Shaping a minibinder against a MarR family regulator

This site asks a binder to solve two chemical problems at once: covering nonpolar patches, and accommodating the hydroxyls and charges of both signs scattered among them. The target is a DNA-binding MarR family transcriptional regulator from Streptosporangiales, and the binder is a helical protein of 85 residues.

Target sequence: MDDHASWATGRLLLVAARLVEREWNAVLAERGLTHAGFLALHVLQDGPRTQRELAARTYVEEQTIRPVLDRLERDGHIARERDTADRRRVMVTRTDLGKRTYAEIMEGDPAERIIADRVEDPEALRAELIRLITGIRDR

Starting binder: SEAERDKRALLAAFDAILQEAIEIFLGDGPDADERLEALQKEINALVDEWVDKHPDADFEEASDEAVKLAVFIRGLRDEYRRRNS

Folding the sequences together gives this model.
């Protein structure tokens, strides 16, 4: 018996959102990545960046992102080295492993497929979610 | 431990910031962008306070959550600006 059929729609939404996030985190964790680690690799997809630029593009200060970068380097996904032209700058690049890990995660648009593969009409669901959000916001 | 209790409190503060950010965005007020920016600055201030108090503690979980939250709030600001431009 499906107990979820008796839940109010709002409760269903809260639970569904948590389950979707958990599935995404599981996809990342299979490759040794946290969500923030993936975001850092995503920012690096267009090439090397300074540590300051990475912090800015993730909207935090360097101190806040440093543990994310420490873990990524420890796990072999990035390399860091001082800029020879300005030794106060730390350049961050993806390793071959970091590039492969990111590419494997992005194959097939997996974030959207978590939802799309489990519902009959993903476009209709998306439209109704947008309508709900807009309707609540306009009150 | 004190570090663990303070980390739990920090993560709870991040959850409160998330809830407030969503309410500010949904309210769509004329000062929403400024208020959302203030929340992003609050994330950084909370991190600074934690690191100052616990310089040797494992900060990986809190760092991960702070980055995730900051990127999320920026997404709300970008949408607000697009809608109100």
């Amino acid at each position: 018996m499906d107990d979820h059929a008796s839940w109010a729609t709002g409760r269903l939404l809260l639970v569904a959102a948590r389950l979707v996030e958990r599935e995404w985190n599981a996809v990342l964790a299979e490759r040794g990545l946290t969500h923030a680690g993936f975001l850092a690799l995503h920012v690096l997809q267009d090439g090397p960046r300074t540590q300051r630029e990475l912090a800015a593009r993730t909207y935090v200060e360097e101190q806040t992102i440093r543990p994310v970068l420490d873990r990524l380097e420890r796990d072999g996904h990035i390399a860091r080295e001082r800029d020879t032209a300005d030794r106060r700058r730390v350049m961050v690049t993806r390793t071959d492993l970091g590039k492969r890990t990111y590419a494997e995660i992005m194959e097939g648009d997996p974030a959207e497929r978590i939802i799309a593969d489990r519902v009959e009409d993903p476009e209709a669901l998306r439209a109704e979610l947008i309508r709900l959000i807009t309707g609540i916001r306009d009150r | 431990s004190e570090a663990e209790r303070d980390k739990r409190a920090l993560l709870a503060a991040f959850d409160a910031i998330l809830q407030e950010a969503i309410e500010i965005f949904l309210g769509d007020g004329p000062d929403a962008d400024e208020r959302l920016e203030a929340l992003q600055k609050e994330i950084n201030a909370l991190v600074d306070e934690w690191v100052d108090k616990h310089p040797d503690a494992d900060f990986e979980e809190a760092s991960d959550e702070a980055v995730k939250l900051a990127v999320f709030i920026r997404g709300l600001r970008d949408e607000y600006r697009r809608r109100n431009s």

All structures and outcomes here are computed from models of the complex, with nothing measured. Each trial mutates the current lead, initially the starting binder, and is compared with it. Residues belong to the binder unless marked as the target's.

Trial 1. Problem: F59T replaces a loop phenylalanine that rests on target T64 and P67. Is the variant predicted to bind more strongly? Solution: No, it appears comparable, and the current lead stays. Threonine only grazes target P67, which suggests that the ring's packing is dispensable.

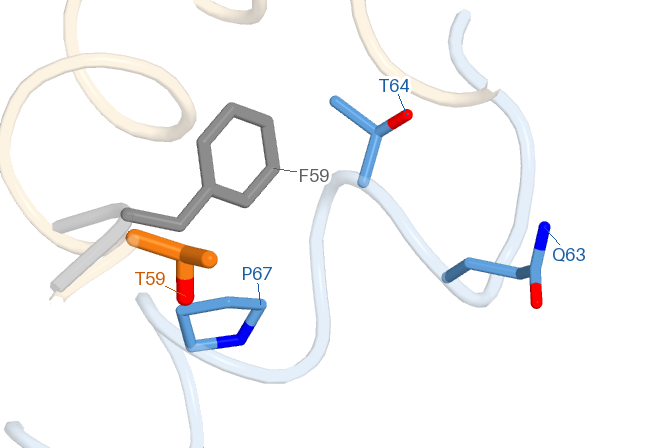
F59T beside target Q63, T64 and P67, with the old side chain gray, the new one orange and target residues blue. Throughout, dashed lines are the polar contacts of just the one model drawn; the text goes by what most predictions agree on, which may be fewer bonds.

Trial 2. Problem: N44L/F59M/S63I/D64N changes that loop residue along with N44, which meets target E61 from helix 2. On helix 3, S63 hydrogen-bonds to the target T64 backbone, and D64 to target T34 and A36. What is the consequence for binding? Solution: Predicted binding falls sharply. The binder cannot be placed reliably, so there are no new contacts to read, and no single mutation can be blamed.

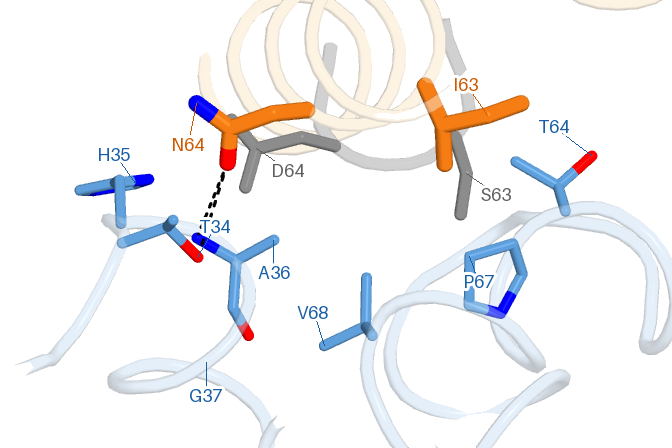
D64N and S63I near target T34, A36, T64 and P67.

Trial 3. Problem: N44F alone puts an aromatic ring where the helix 2 amide lies against target E61. Does it leave binding unchanged? Solution: No, predicted binding goes far down, again without a trustworthy pose. A bulky ring probably fits poorly beside the target's carboxylate and backbone, to which it offers no hydrogen bond.

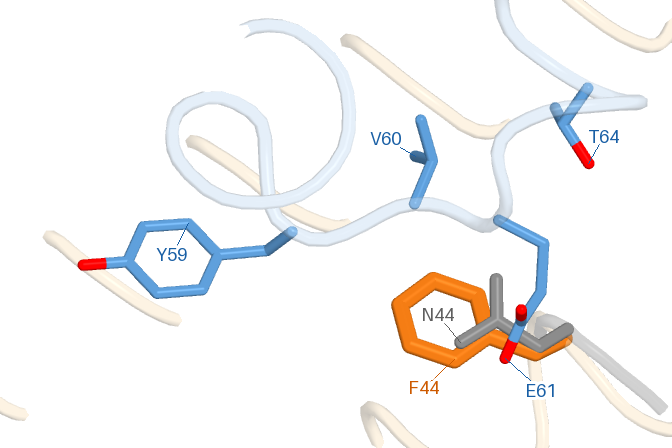
N44F beside target Y59, V60, E61 and T64.

Trial 4. Problem: A66Q lengthens a helix 3 alanine that just reaches target V60 and T64. What is it likely to do to binding? Solution: It is predicted to diminish it. Glutamine contacts both residues and hydrogen-bonds to target T64, but that threonine loses its packing with V47 and its backbone bond to S63. The added bulk seems to disturb its neighbours.

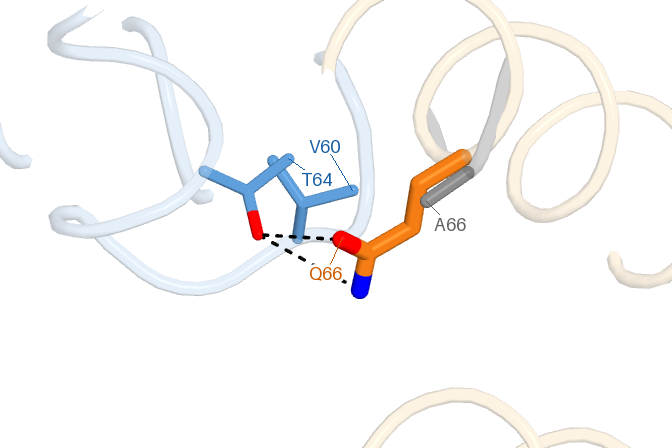
A66Q near target V60 and T64, with the old binder laid onto the new pose.

Trial 5. Problem: D48E extends a helix 2 acid that hydrogen-bonds to target Q63 and sits near the negative target E61. True or false: variant and current lead bind about equally? Solution: True, as modelled. Glutamate keeps only a faint contact with target Q63, so that hydrogen bond appears to matter little.

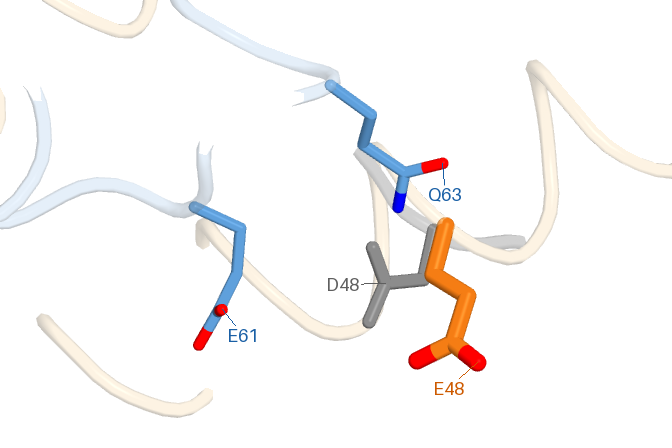
D48E beside target E61 and Q63.

Trial 6. Problem: E60Y replaces a helix 3 glutamate that leans on target R71 and forms a salt bridge with target R74. Is stronger binding predicted? Solution: No, it appears weaker. Tyrosine hydrogen-bonds to target T34 and touches target P67, V68 and R71, but the salt bridge is gone. The ring's bulk, perhaps together with the lost charge, may outweigh the extra contacts.

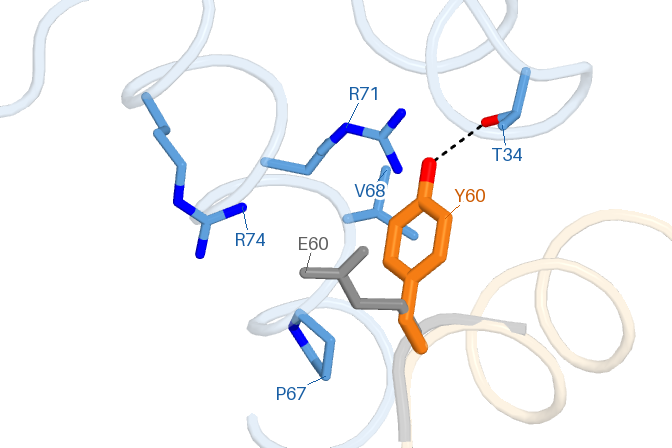
E60Y among target T34, P67, V68, R71 and R74.

Trial 7. Problem: A66M puts a flexible, nonpolar chain in place of the alanine skimming target V60 and T64. What follows for binding? Solution: Reduced binding is predicted. Methionine packs against both, while V47 loses target T64 and V67 loses target I65. With polar and nonpolar replacements both faring worse, size is the likely trouble.

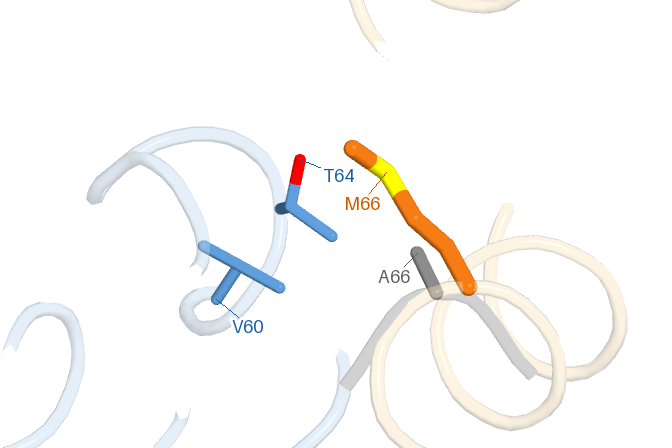
A66M beside target V60 and T64.

Trial 8. Problem: D28Q neutralises a loop aspartate at the edge of target R137. Does binding stay the same? Solution: Yes, the prediction is essentially unchanged. Glutamine merely brushes target I136 and R137, as might be expected of a peripheral position.

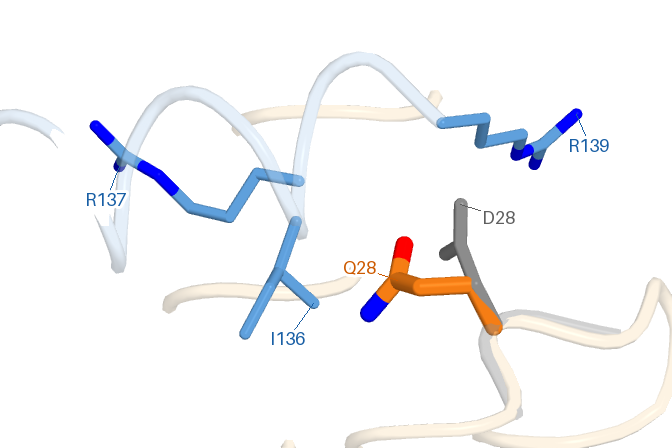
D28Q near target I136, R137 and R139, with the old binder laid onto the new pose.

Trial 9. Problem: D48R reverses the charge of the aspartate that bonds to target Q63 near target E61. What is the likely effect? Solution: Predicted binding improves, and this variant becomes the current lead. Arginine forms a salt bridge with target E61, and D28 settles against target R137. Relief of charge repulsion is a plausible cause, since the still acidic D48E brings no gain.

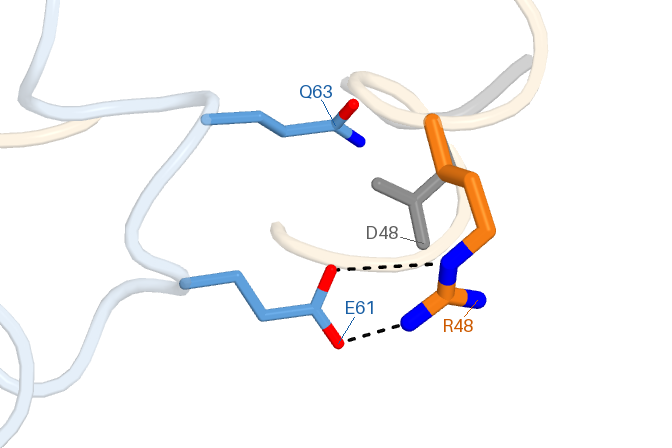
D48R beside target E61 and Q63.

Trial 10. Problem: Q40M/N44Q/F59S/S63A alters two helix 2 residues, Q40 grazing target Y59 and N44 now bonded to the target E61 backbone. F59 and S63 both touch target P67, with S63 also bonded to target T64. True or false: binding stays about equal? Solution: True, by prediction, so the set is not kept. M40 packs against target Y59, and Q44 keeps the backbone bond and adds a bond to target T64. A63 loses serine's bond and S59 hardly reaches the target, so gains and losses may cancel.

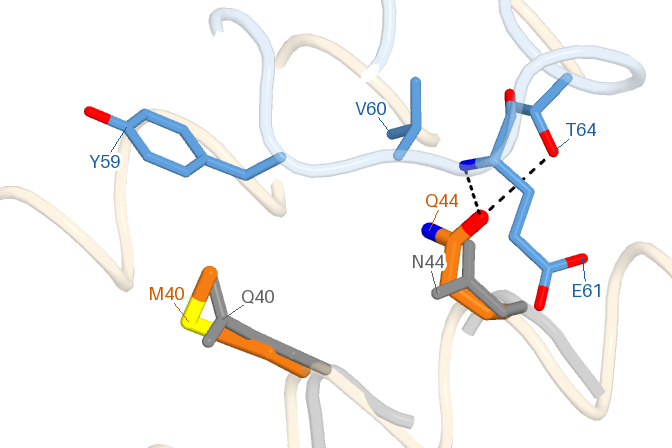
N44Q and Q40M near target Y59, V60, E61 and T64.

Trial 11. Problem: L26V shortens a helix 1 leucine in glancing contact with target I136 and R137. Is it predicted to bind more strongly? Solution: No, it appears comparable. Valine makes the same light contacts, and D28 slips off target R137 at no evident cost.

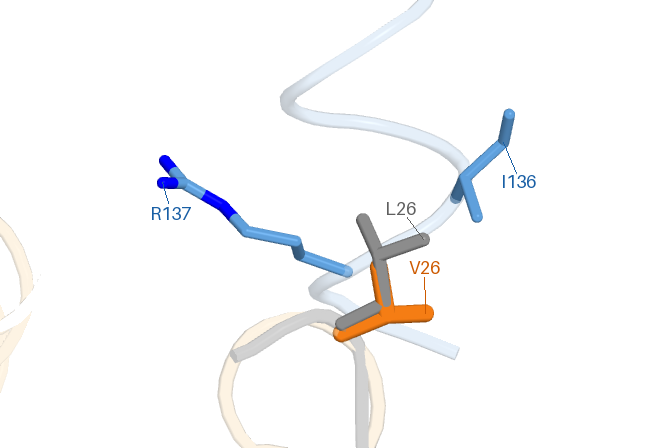
L26V beside target I136 and R137.

Trial 12. Problem: E60Q/K68H/V71M/R83Q reworks helix 3. E60 and K68 form salt bridges with target R74 and E21 respectively, V71 rests on target L39 and T58, and R83 lies against the likewise positive target R137. How does binding respond? Solution: It is predicted to be unaltered. Q60, H68 and Q83 hydrogen-bond to target P67, H35 and R137 in turn, while M71 keeps valine's partners. New bonds and reduced repulsion may offset the lost salt bridges.

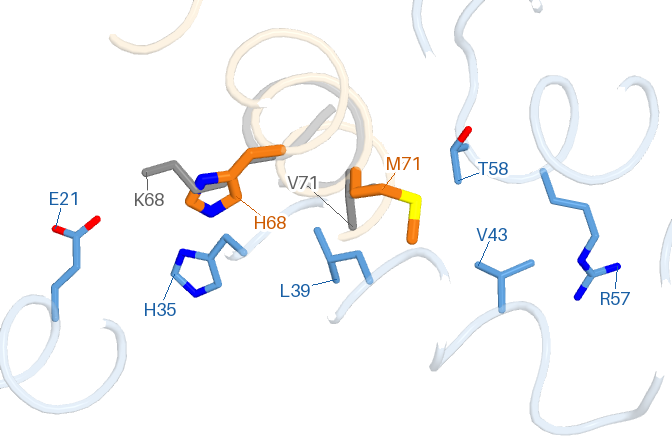
K68H and V71M near target E21, H35, L39 and T58.

Trial 13. Problem: D28E lengthens the loop acid, which in the current lead forms a salt bridge with target R137. Does it leave binding unchanged? Solution: Yes, as computed. Glutamate still touches that arginine but gives up the bridge, suggesting that this pairing contributes little.

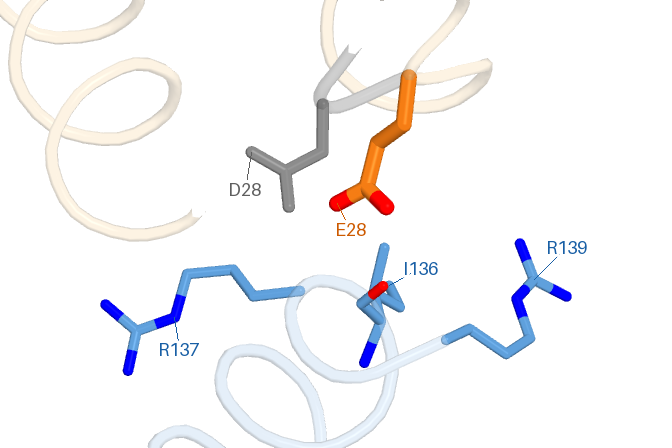
D28E near target I136, R137 and R139.

Trial 14. Problem: F59M, now alone, swaps the loop ring on target P67 for a flexible thioether. What is that likely to do? Solution: It is predicted to enhance binding, and joins D48R in the current lead. Methionine rests on the same proline. It may fit more comfortably, but the contacts do not explain the gain.

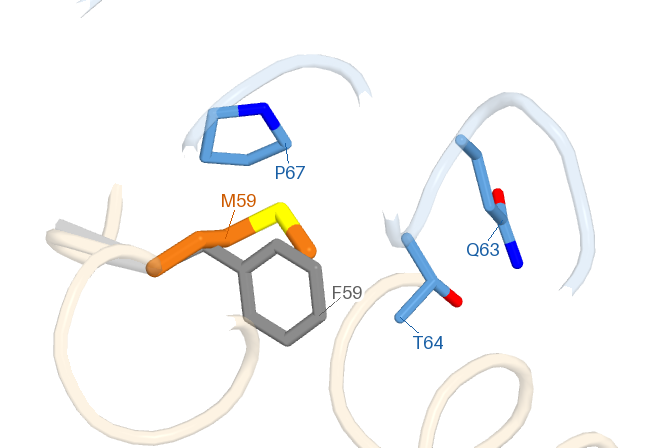
F59M beside target Q63, T64 and P67.

Trial 15. Problem: R74Q removes the charge from a helix 3 arginine lying against target Y59. True or false: variant and current lead bind about equally? Solution: False; the variant is predicted to bind better and is carried forward. Glutamine meets the same tyrosine, so the contacts leave the reason open.

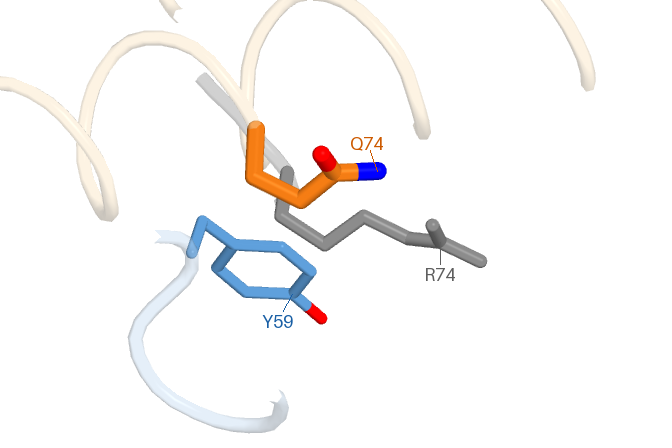
R74Q beside target Y59.

Trial 16. Problem: S63L replaces the helix 3 serine that touches target P67 and bonds to the target T64 backbone. Is stronger binding predicted? Solution: No, it appears far weaker. Leucine touches both but cannot make the bond. E60 also loses its bridge to target R74, and D64 shifts from target T34 to H35. Crowding seems likelier than the missing hydroxyl alone, because the set containing S63A is tolerated.

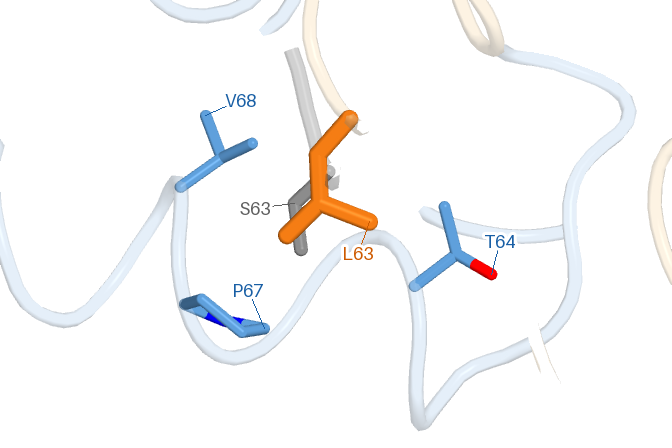
S63L beside target T64, P67 and V68.

Trial 17. Problem: F25Y/V47F/M59S/R83Q spans the binder. F25 on helix 1 has no steady target contact, V47 on helix 2 meets target T64, M59 meets target P67, and R83 sits against target R137. What is the consequence? Solution: Enhanced binding is predicted, and all four mutations enter the current lead. Q83 and the Y25 backbone hydrogen-bond to target R137, F47 covers target Q63 and T64, and S59 only skims the proline. N44 and S63 gain bonds to target T64 and V68 respectively. Broader packing and less repulsion may both help, though no mutation can be credited alone.

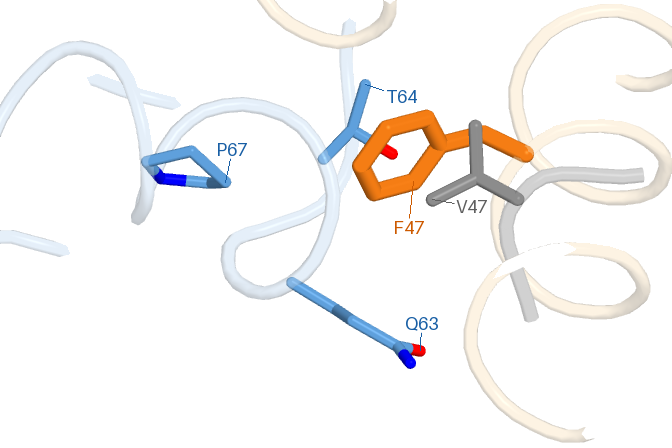
V47F beside target Q63, T64 and P67.

Trial 18. Problem: D64Q replaces the helix 3 aspartate bonded to target T34 and the target A36 backbone. Is binding unchanged? Solution: Yes, the prediction is about the same. Glutamine keeps the bond to target T34, loses the backbone bond and reaches target V68, while E60 gains a salt bridge with target R71. A negative charge seems optional here.

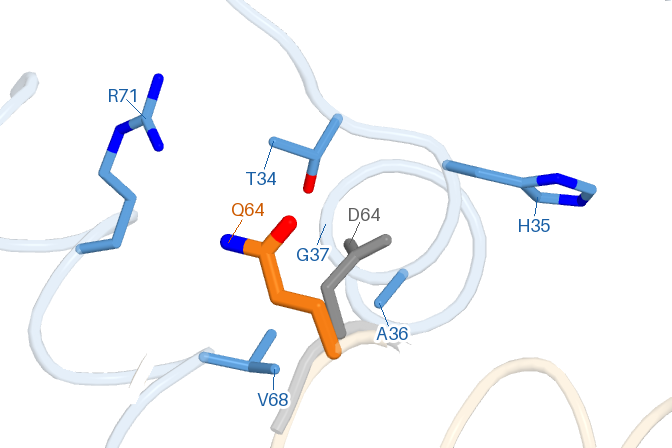
D64Q among target T34, A36, V68 and R71.

Trial 19. Problem: R48T shortens the arginine that pairs with target E61 and touches target Q63. What is it likely to do to binding? Solution: Likely nothing, according to the prediction, so R48 stays. Threonine gives up the salt bridge and hydrogen-bonds to target Q63. Avoiding an acid here may matter more than supplying a positive charge.

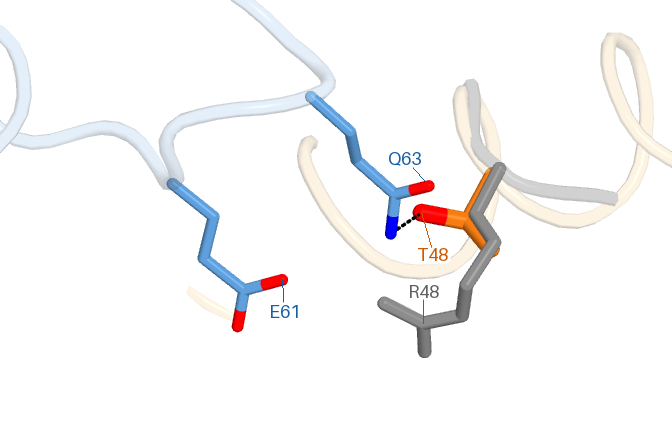
R48T beside target E61 and Q63.

The best design overall is the trial 17 variant, which differs from the start by F25Y/V47F/D48R/F59S/R74Q/R83Q. It is predicted to bind far better than the start, with a confidently modelled interface.

Final binder: SEAERDKRALLAAFDAILQEAIEIYLGDGPDADERLEALQKEINALFREWVDKHPDADSEEASDEAVKLAVFIQGLRDEYRRQNS

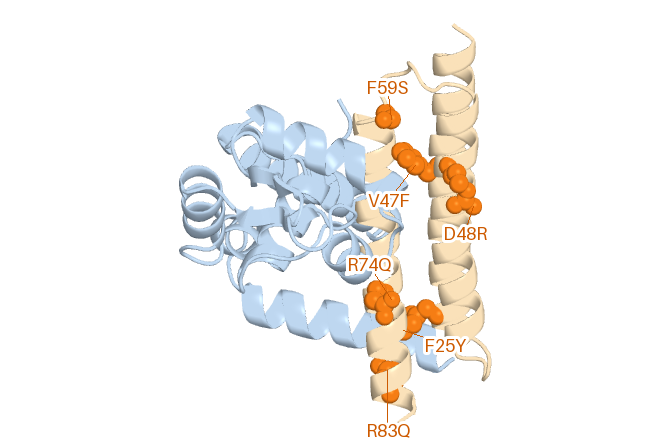
The final complex, with the target pale blue, the binder pale orange and side chains that differ from the start as orange spheres.

What does this target want? The predictions favor an interface carried by helices 2 and 3. Nonpolar V67, A70 and V71 cover the patch around target A36, L39, T58, Y59 and V60, though none is tested alone. Beside them, the models favor small residues at 63 and 66, and hydrogen-bonding side chains at 44 and 64. E60 and K68 supply salt bridges, although polar substitutes are tolerated in one combination.

Around that core, the predictions favor a non-acidic residue at 48 and glutamine over arginine at 74. Tyrosine at 25, phenylalanine at 47, serine at 59 and glutamine at 83 are favored as a group, while 26 and 28 tolerate the modest changes tried. The main thing to avoid is bulk at 63 and 66, along with phenylalanine at 44 and tyrosine at 60: extra contacts tend not to improve predicted binding when they displace existing ones.